The nanobody covered a largely hydrophobic patch on a nucleic acid-binding protein from Pseudanabaena, where leucine, isoleucine and valine side chains lay beside a tyrosine and a short proline-containing loop. All structures and effects described here came from computational prediction and assessment of the interface, and none was measured.

Target sequence: MSLWILDTNHIRYLQNSHPNILKRLVVANPKDVAITDITAEEQIRGWLKFMDVKSERCVWAYKGFRDTLAYLGTINILNFDENAYQIYLDLKKQLTNRVGTKDLQIAAIALSVGGIVVTSNYKDFGQVPNLPIEDWTL

Starting nanobody (VHH) sequence: QVQLVESGGGLVRPGGSLRLSCAASGSLAWLSRMGWYRQAPGKQRELVARINSDGSTNYADSVKGRFTISRDNAKNAVYLQMNSLKPEDTAVYYCNALFRFFVDIEYWGQGTQVTVSS

The predicted pose of the binder on its target:
């Protein structure tokens, strides 16, 4: 039983109607598909920058934020927990600054649960030892 | 790629019953809602019945009490039981589903004809 963990860019590509990601996604069981806290944070952060009471778009931004919070509660989100944190510290020591912090956190989560990172960024994720990787854009 | 295939349409006399089926390719677990719409000649497509992922349902006033929508996740299918059929129910019936995972995608079947006539 595989657990596929879509990175932030795969979510962005899906939101821009990437056909190959959709094809692969619809044949998977939703319980076997996840994102991480890292991606969830970025979805929320996307709204925070528009939540400005002085903006004409303020009401729209708060509605989007609320809708996103509710939606995230319905999907499988993997935590950056203590086990993932310890793996992250080991990876950071081993790889120094060769992989960005957020990507390293995603990799650490994936390793902690034995999951597969779904990403098109093999250049960075491929540097992580023993990390299974798939690219659903292909 | 979700494909929706309807079946069960046909000719029936007033007062009769039909059961429409909609089979989905792919997992129903991704589909936040499924439903039936209908379109009679010269008229706009209208909602008949909808079933949400939580099992809650909505019906058009014109079919309430006569039609029942149900969902069978094991068979990956949605059904519309149509009782006490009237000539006004004559239409092409379309299965509809909403896929939701960070994007909403609406899928439609090709339709099945229901004709209620003497």
């Amino acid at each position: 039983m595989s657990l596929w963990i879509l990175d932030t860019n795969h979510i962005r590509y899906l939101q821009n109607s990437h056909p190959n990601i959709l094809k692969r996604l619809v044949v998977a069981n939703p319980k076997d598909v996840a994102i991480t806290d890292i991606t969830a944070e970025e979805q929320i952060r996307g709204w925070l920058k528009f939540m400005d009471v002085k903006s004409e778009r303020c009401v729209w931004a708060y509605k989007g934020f609320r809708d996103t919070l509710a939606y995230l509660g319905t999907i499988n989100i993997l935590n950056f927990d203590e086990n993932a944190y310890q793996i992250y510290l080991d990876l950071k020591k081993q790889l120094t600054n060769r992989v960005g912090t957020k990507d390293l956190q995603i990799a650490a989560i994936a390793l902690s649960v034995g999951g597969i990172v779904v990403t098109s960024n093999y250049k960075d994720f491929g540097q992580v030892p023993n990390l299974p990787i798939e690219d659903w854009t292909l | 790629q979700v494909q929706l295939v309807e079946s069960g349409g046909g000719l029936v006399r007033p007062g009769g019953s039909l059961r429409l089926s909609c089979a989905a390719s792919g997992s129903l677990a991704w589909l936040s809602r499924m439903g039936w719409y209908r379109q009679a000649p010269g008229k706009q497509r209208e909602l008949v019945a909808r079933i949400n992922s939580d099992g809650s349902t909505n019906y058009a006033d014109s079919v309430k009490g006569r039609f029942t929508i149900s969902r069978d996740n094991a068979k990956n299918a949605v059904y519309l039981q149509m009782n006490s059929l009237k000539p006004e129910d004559t239409a092409v019936y379309y299965c509809n589903a909403l896929f939701r995972f960070f994007v909403d995608i609406e899928y439609w079947g090709q339709g099945t004809q229901v004709t209620v006539s003497s």

Residues were numbered sequentially along each chain, without an antibody numbering scheme. Mutations always refer to the binder, and each mutant was compared with the parent sequence, meaning the best design up to that point.

At the start, the binder's CDR1 lay against target Leu25, Val26 and the loop around Pro30. Its CDR3 spanned the adjoining surface, from target Leu22 across Ile11 and Leu14 to Tyr71 and Ile75.

## Mutant 1

The mutation p.Trp30Pro replaced a CDR1 tryptophan that packed against target Leu25, Val26, Pro30 and Val33 and hydrogen-bonded to the backbone of Leu25 and Ala28. Predicted binding was greatly reduced, and the complex could not be modelled with confidence. Proline offers neither a broad aromatic face nor an NH donor, and it constrains the backbone, any of which could have unsettled this loop.

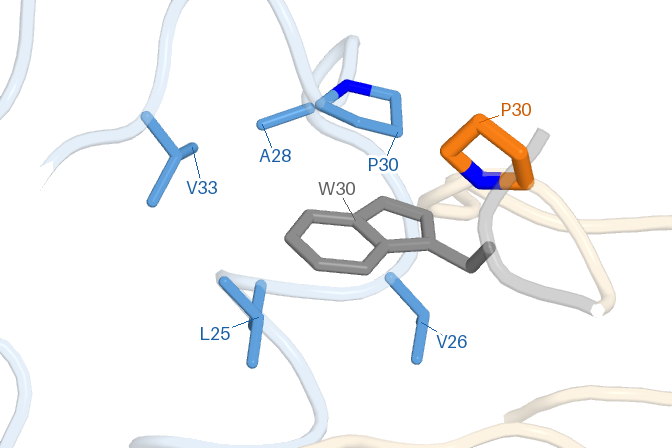
Binder p.Trp30Pro is laid onto the parent's pose beside target Leu25, Val26, Ala28, Pro30 and Val33, with the old side chain gray, the new one orange and target residues blue. Each close-up shows one of several predicted models, with close polar atoms joined by dashes; the text counts only contacts that most of the models share.

## Mutant 2

In p.Phe102Tyr, a hydroxyl was added to a CDR3 ring surrounded by target Ile11, Gln15, Ile35, Gln43, Tyr71, Leu72 and Ile75. The backbone of Phe102 also hydrogen-bonded to Tyr71. This mutant came out far behind in the prediction, with no reliable placement on the target. The mostly nonpolar pocket may have lacked room for the hydroxyl, or a suitably placed partner for it.

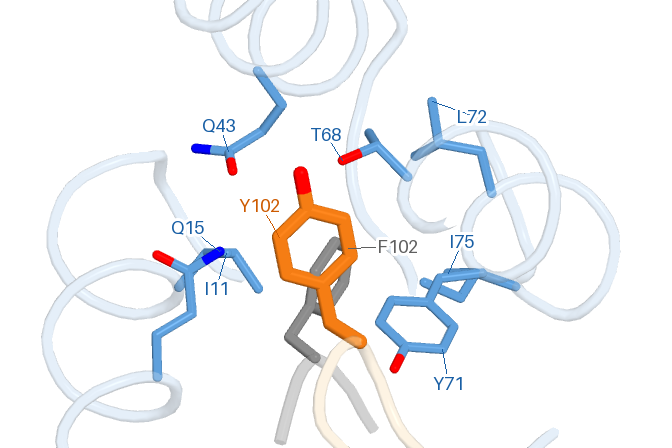
Binder p.Phe102Tyr is shown with target Ile11, Gln15, Gln43, Tyr71, Leu72 and Ile75.

## Mutant 3

Two side chains were enlarged in p.Ala29Ile + p.Phe99Trp. Ala29 in CDR1 had rested on target Pro30, and Phe99 in CDR3 on Leu22, Leu25 and Val26. Predicted binding was reduced.

Ile29 still met Pro30, while Trp99 kept Leu22 and Val26 but missed Leu25. Binder Val2 lost its contact with target Val26, and the hydrogen bond to target Tyr71 came from Asp104 instead of the Phe102 backbone. The extra bulk seemed to shift the binder without improving the fit, although either mutation could have been responsible.

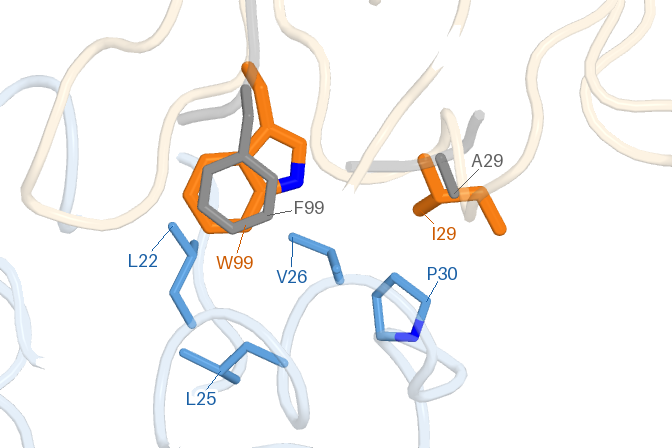
Binder p.Ala29Ile + p.Phe99Trp is shown with target Leu22, Leu25, Val26 and Pro30.

## Mutant 4

The next combination was p.Ala29Gly + p.Phe101Met + p.Ile105Arg + p.Tyr107Pro. Besides the contact of Ala29 with target Pro30, it involved three CDR3 residues: Phe101 lay against target Ile11, Leu14, Leu25, Val33 and Ile75, Ile105 packed on Leu22, and Tyr107 grazed Leu22.

The prediction put this mutant far behind, and its binding geometry was uncertain. A charge in place of a hydrophobic contact, a lost ring and altered backbone flexibility were all plausible causes that could not be separated.

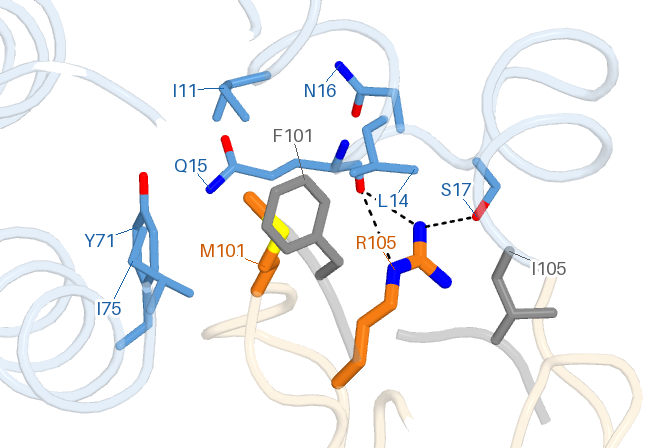
Binder p.Phe101Met and p.Ile105Arg are shown with target Ile11, Leu14, Gln15, Tyr71 and Ile75.

## Mutant 5

Both contacting loops were altered in p.Trp30Met + p.Phe99Leu + p.Arg100Tyr + p.Phe101Met. The three original aromatic residues all touched target Leu25 and its neighbours, and Arg100 lay against target Tyr71. Predicted binding fell sharply, and no convincing complex emerged. Methionine and leucine preserved hydrophobicity, so the loss may have reflected ring shape or the tryptophan's hydrogen bonds, though the change at position 100 could also have contributed.

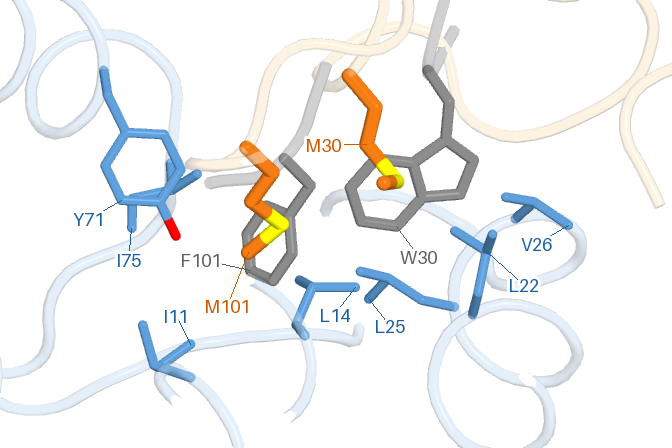
Binder p.Trp30Met and p.Phe101Met are shown with target Ile11, Leu14, Leu22, Leu25, Val26 and Tyr71.

## Mutant 6

With p.Phe101Trp + p.Ile105Glu, a larger ring was placed in the hollow around target Leu14 and Leu25, and an acid replaced the isoleucine covering target Leu22. The pair came out behind in the prediction.

Trp101 retained the phenylalanine's contacts and also reached target Leu6, whereas Glu105 only brushed Leu22. A carboxylate is a poor partner for leucine, which may explain the loss, but the tryptophan was not tested alone and could have been strained.

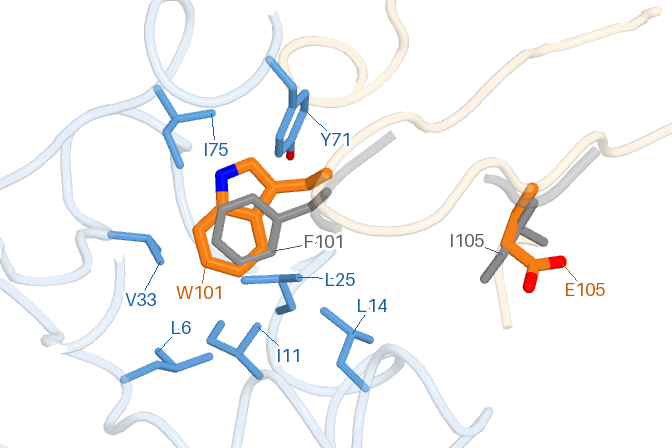
Binder p.Phe101Trp + p.Ile105Glu is shown with target Leu6, Ile11, Leu14, Leu25, Val33 and Ile75.

## Mutant 7

In p.Trp30Ile + p.Phe102Ile, isoleucine replaced both the ring beside target Pro30 and the ring between target Ile11 and Tyr71. Predicted binding was much reduced, leaving the binder without a well-defined position. A shorter, branched side chain probably could not reproduce the packing at one or both sites, and it could not donate the indole's hydrogen bond.

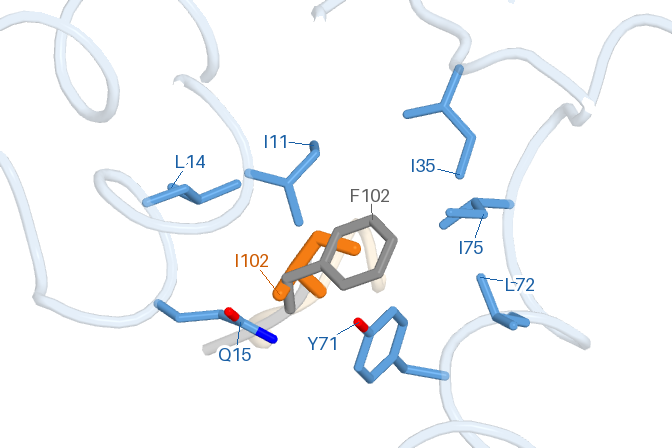
Binder p.Phe102Ile is shown with target Ile11, Leu14, Gln15, Ile35, Tyr71, Leu72 and Ile75.

## Mutant 8

The single mutation p.Phe101Val shortened the side chain that reached target Ile11, Leu14, Leu25, Val33 and Ile75. It finished far behind in the prediction and gave no dependable model of the complex. Valine presumably left the hollow underfilled, and with this parent sequence the remaining contacts apparently did not compensate.

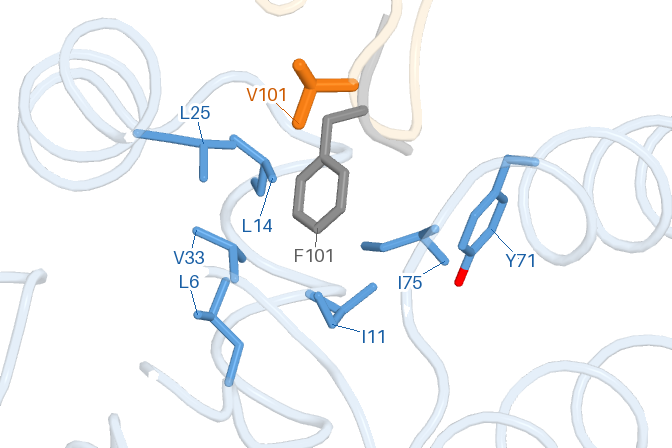
Binder p.Phe101Val is shown with target Leu6, Ile11, Leu14, Leu25, Val33, Tyr71 and Ile75.

## Mutant 9

The mutations p.Leu28Ile + p.Leu31Phe changed two CDR1 leucines, neither of which touched the target consistently. Predicted binding was improved, and this mutant became the parent sequence.

Ile28 and Phe31 made no persistent target contacts either, so direct interactions did not explain the gain. One or both may have supported the loop conformation that presented Trp30.

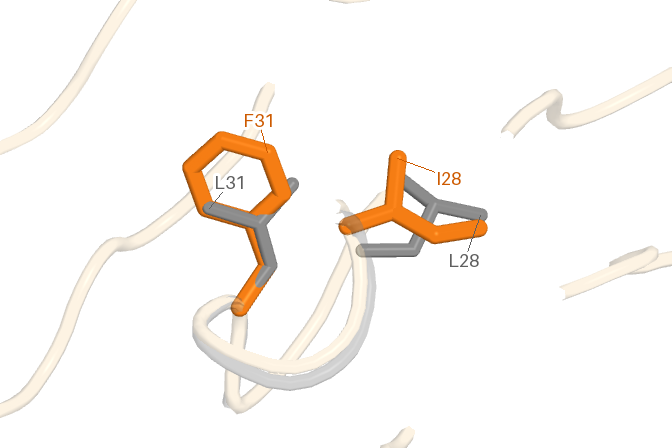
Binder p.Leu28Ile + p.Leu31Phe is shown, with no target residue near enough to be drawn.

## Mutant 10

CDR3 was changed by p.Phe99Tyr + p.Val103Gly + p.Ile105Gly + p.Tyr107Phe. Phe99 had covered target Leu22, Leu25 and Val26, Val103 had met Leu14 and Gln15, and Ile105 and, marginally, Tyr107 had touched Leu22. A large reduction in predicted binding followed, with no trustworthy pose. The glycines removed hydrophobic side chains and probably loosened the loop, though the aromatic exchanges could not be excluded as causes.

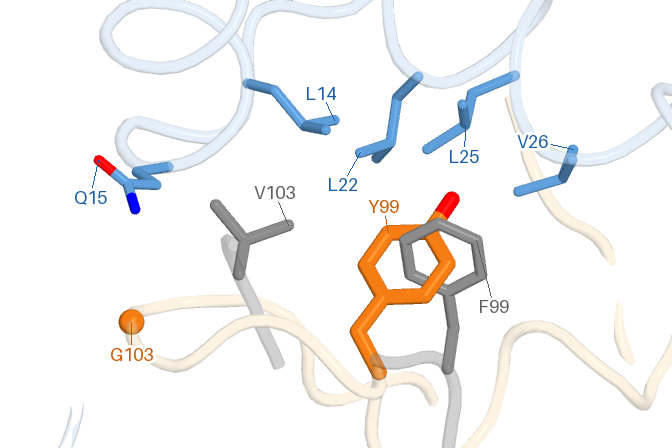
Binder p.Phe99Tyr and p.Val103Gly are shown with target Leu14, Gln15, Leu22, Leu25 and Val26.

## Mutant 11

In p.Ile28Leu + p.Phe31Leu + p.Ser32Lys + p.Asn52Thr, the two CDR1 leucines were restored alongside further changes in CDR1 and CDR2. None of the replaced residues had a stable target contact. The mutant came out far behind in the prediction.

The new residues also stayed clear of the target, and only the contact between binder Val103 and target Gln15 disappeared. That hardly accounted for so large a loss. An indirect effect on loop shape was possible, from the reversions or from the other two mutations.

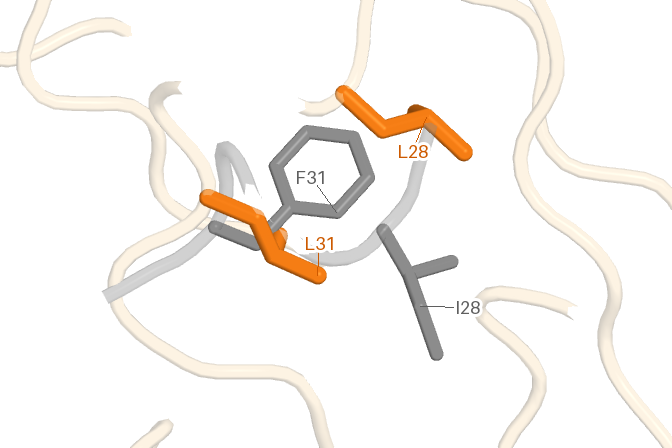
Binder p.Ile28Leu and p.Phe31Leu are shown with the parent laid onto the mutant's pose and no target residue within drawing range.

## Mutant 12

The mutation p.Phe101Val was made again, now in the parent sequence carrying Ile28 and Phe31, where Phe101 packed against target Ile11, Leu14, Leu25 and Val33. Predicted binding was improved, and the mutant was carried forward.

Val101 only skimmed target Leu14, Leu25, Tyr71 and Thr74, but the neighbouring contacts rearranged. Binder Phe102 gained Leu14 while losing Ile35 and its backbone hydrogen bond to Tyr71. Binder Arg100 no longer packed on Tyr71, and Asp104 formed a hydrogen bond to it. The contrast with mutant 8 suggested that the altered CDR1 allowed CDR3 to settle in another way, so the effect of valine depended on its background.

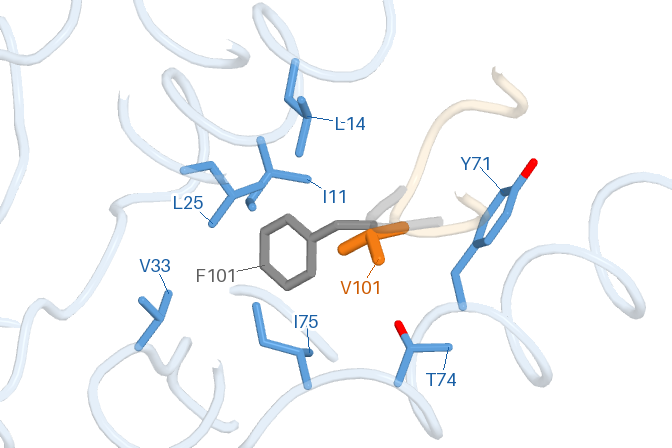
Binder p.Phe101Val is shown with target Ile11, Leu14, Leu25, Val33, Tyr71, Thr74 and Ile75.

## Mutant 13

This mutant carried p.Ser27Asp + p.Arg100Thr + p.Val101Tyr + p.Phe102Ile. In the parent sequence, Ser27 made a backbone-to-backbone hydrogen bond with target Val26, Arg100 formed a salt bridge with target Asp67, Val101 made glancing contacts, and Phe102 filled its pocket. Predicted binding dropped steeply.

Asp27 kept the backbone bond, Tyr101 packed on target Leu14, Leu25 and Ile75, and binder Trp30 and Phe99 gained contacts. However, Thr100 lost the salt bridge, Ile102 fell short of target Gln43, Leu72 and Ile75, and Asp104 no longer bonded to Tyr71. These losses probably outweighed the added packing.

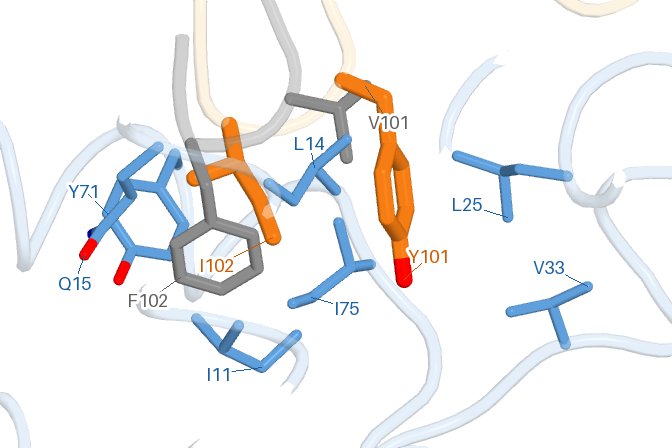
Binder p.Val101Tyr and p.Phe102Ile are shown with target Ile11, Leu14, Gln15, Leu25, Tyr71 and Ile75.

## Mutant 14

On its own, p.Phe102Leu replaced the ring contacting target Ile11, Leu14, Gln15, Gln43, Tyr71, Leu72 and Ile75. The prediction placed it far behind the parent sequence.

Leu102 kept the hydrophobic neighbours and made backbone hydrogen bonds to target Gln15 and Thr74, but no longer packed against either glutamine. Binder Val101 and Val103 picked up contacts, while the bond from Asp104 to target Tyr71 was lost. Together with the tyrosine and isoleucine mutants, this suggested a pocket closely matched to a flat, unsubstituted phenyl ring.

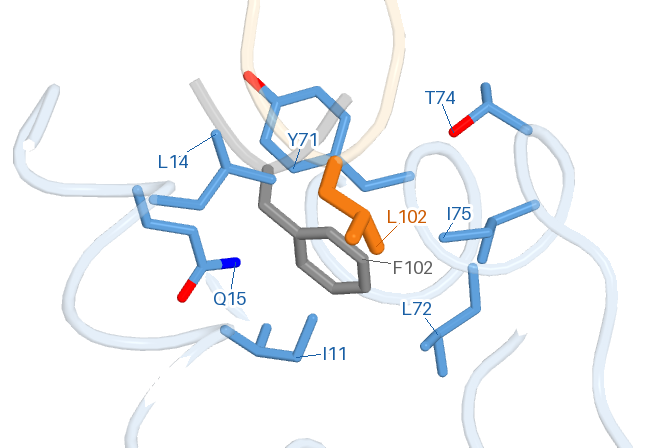
Binder p.Phe102Leu is shown with target Ile11, Leu14, Gln15, Tyr71, Leu72, Thr74 and Ile75.

## Mutant 15

All three CDRs were altered in p.Gly26Ile + p.Asn52Lys + p.Val101Phe + p.Glu106Asp. Gly26 had grazed target Val26 and Val27, Val101 had lightly touched the area around target Leu14 and Leu25, and Asn52 and Glu106 had no lasting contacts. The combination came out ahead in the prediction and became the parent sequence.

Binder Ile26 packed on target Val26, and Phe101 again reached Ile11, Leu14, Leu25 and Val33. Binder Arg100 returned to Tyr71, and Phe102 exchanged Leu14 for Ile35 and recovered its backbone bond to Tyr71. The hydrogen bonds from binder Ser27 to target Val26 and from Trp30 to Leu25 were lost, and Lys52 and Asp106 stayed off the interface. Fuller hydrophobic packing was a plausible explanation, but no single mutation could be credited.

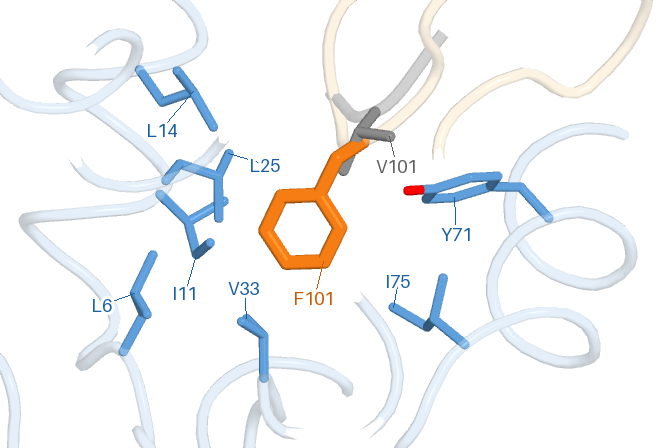
Binder p.Val101Phe is shown with target Leu6, Ile11, Leu14, Leu25, Val33, Tyr71 and Ile75.

## The resulting design and the target's preferences

Mutant 15 was the best design overall, with a confidently modelled interface and predicted binding far better than at the start. It differed from the starting nanobody by p.Gly26Ile + p.Leu28Ile + p.Leu31Phe + p.Asn52Lys + p.Glu106Asp.

Final sequence: QVQLVESGGGLVRPGGSLRLSCAASISIAWFSRMGWYRQAPGKQRELVARIKSDGSTNYADSVKGRFTISRDNAKNAVYLQMNSLKPEDTAVYYCNALFRFFVDIDYWGQGTQVTVSS

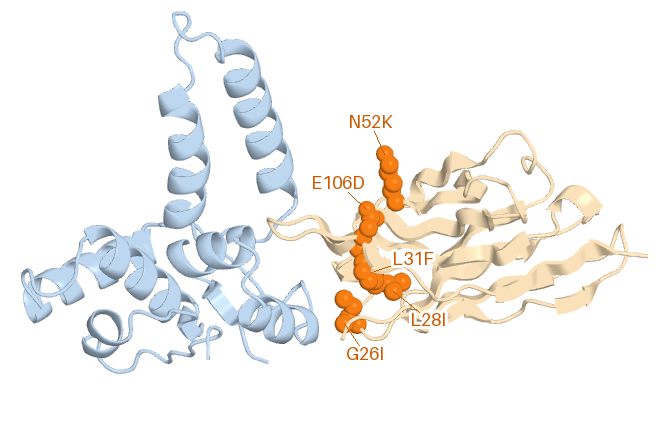
The whole final complex is shown with the target pale blue, the binder pale orange and side chains that differ from the start as orange spheres.

The predictions favored an interface built on binder Phe102, in the pocket between target Ile11 and Tyr71, and Trp30, which combined packing with a hydrogen bond to the target backbone at Ala28. Phe99 covered target Leu22 and Val26, and Phe101 occupied the hollow by Leu14 and Leu25, although valine also served there once CDR1 had changed. Aliphatic side chains at binder positions 26, 103 and 105 covered target Val26, Leu14 and Leu22, respectively, while Arg100 lay against Tyr71. Away from the interface, the pairing of Ile28 and Phe31 was favored.

The clearest changes to avoid were proline at binder position 30 and tyrosine or leucine at 102. Charge at 105, glycines at 103 and 105, and added bulk at 29 and 99 were also disfavored in the predictions, but only in combinations that left their individual effects uncertain.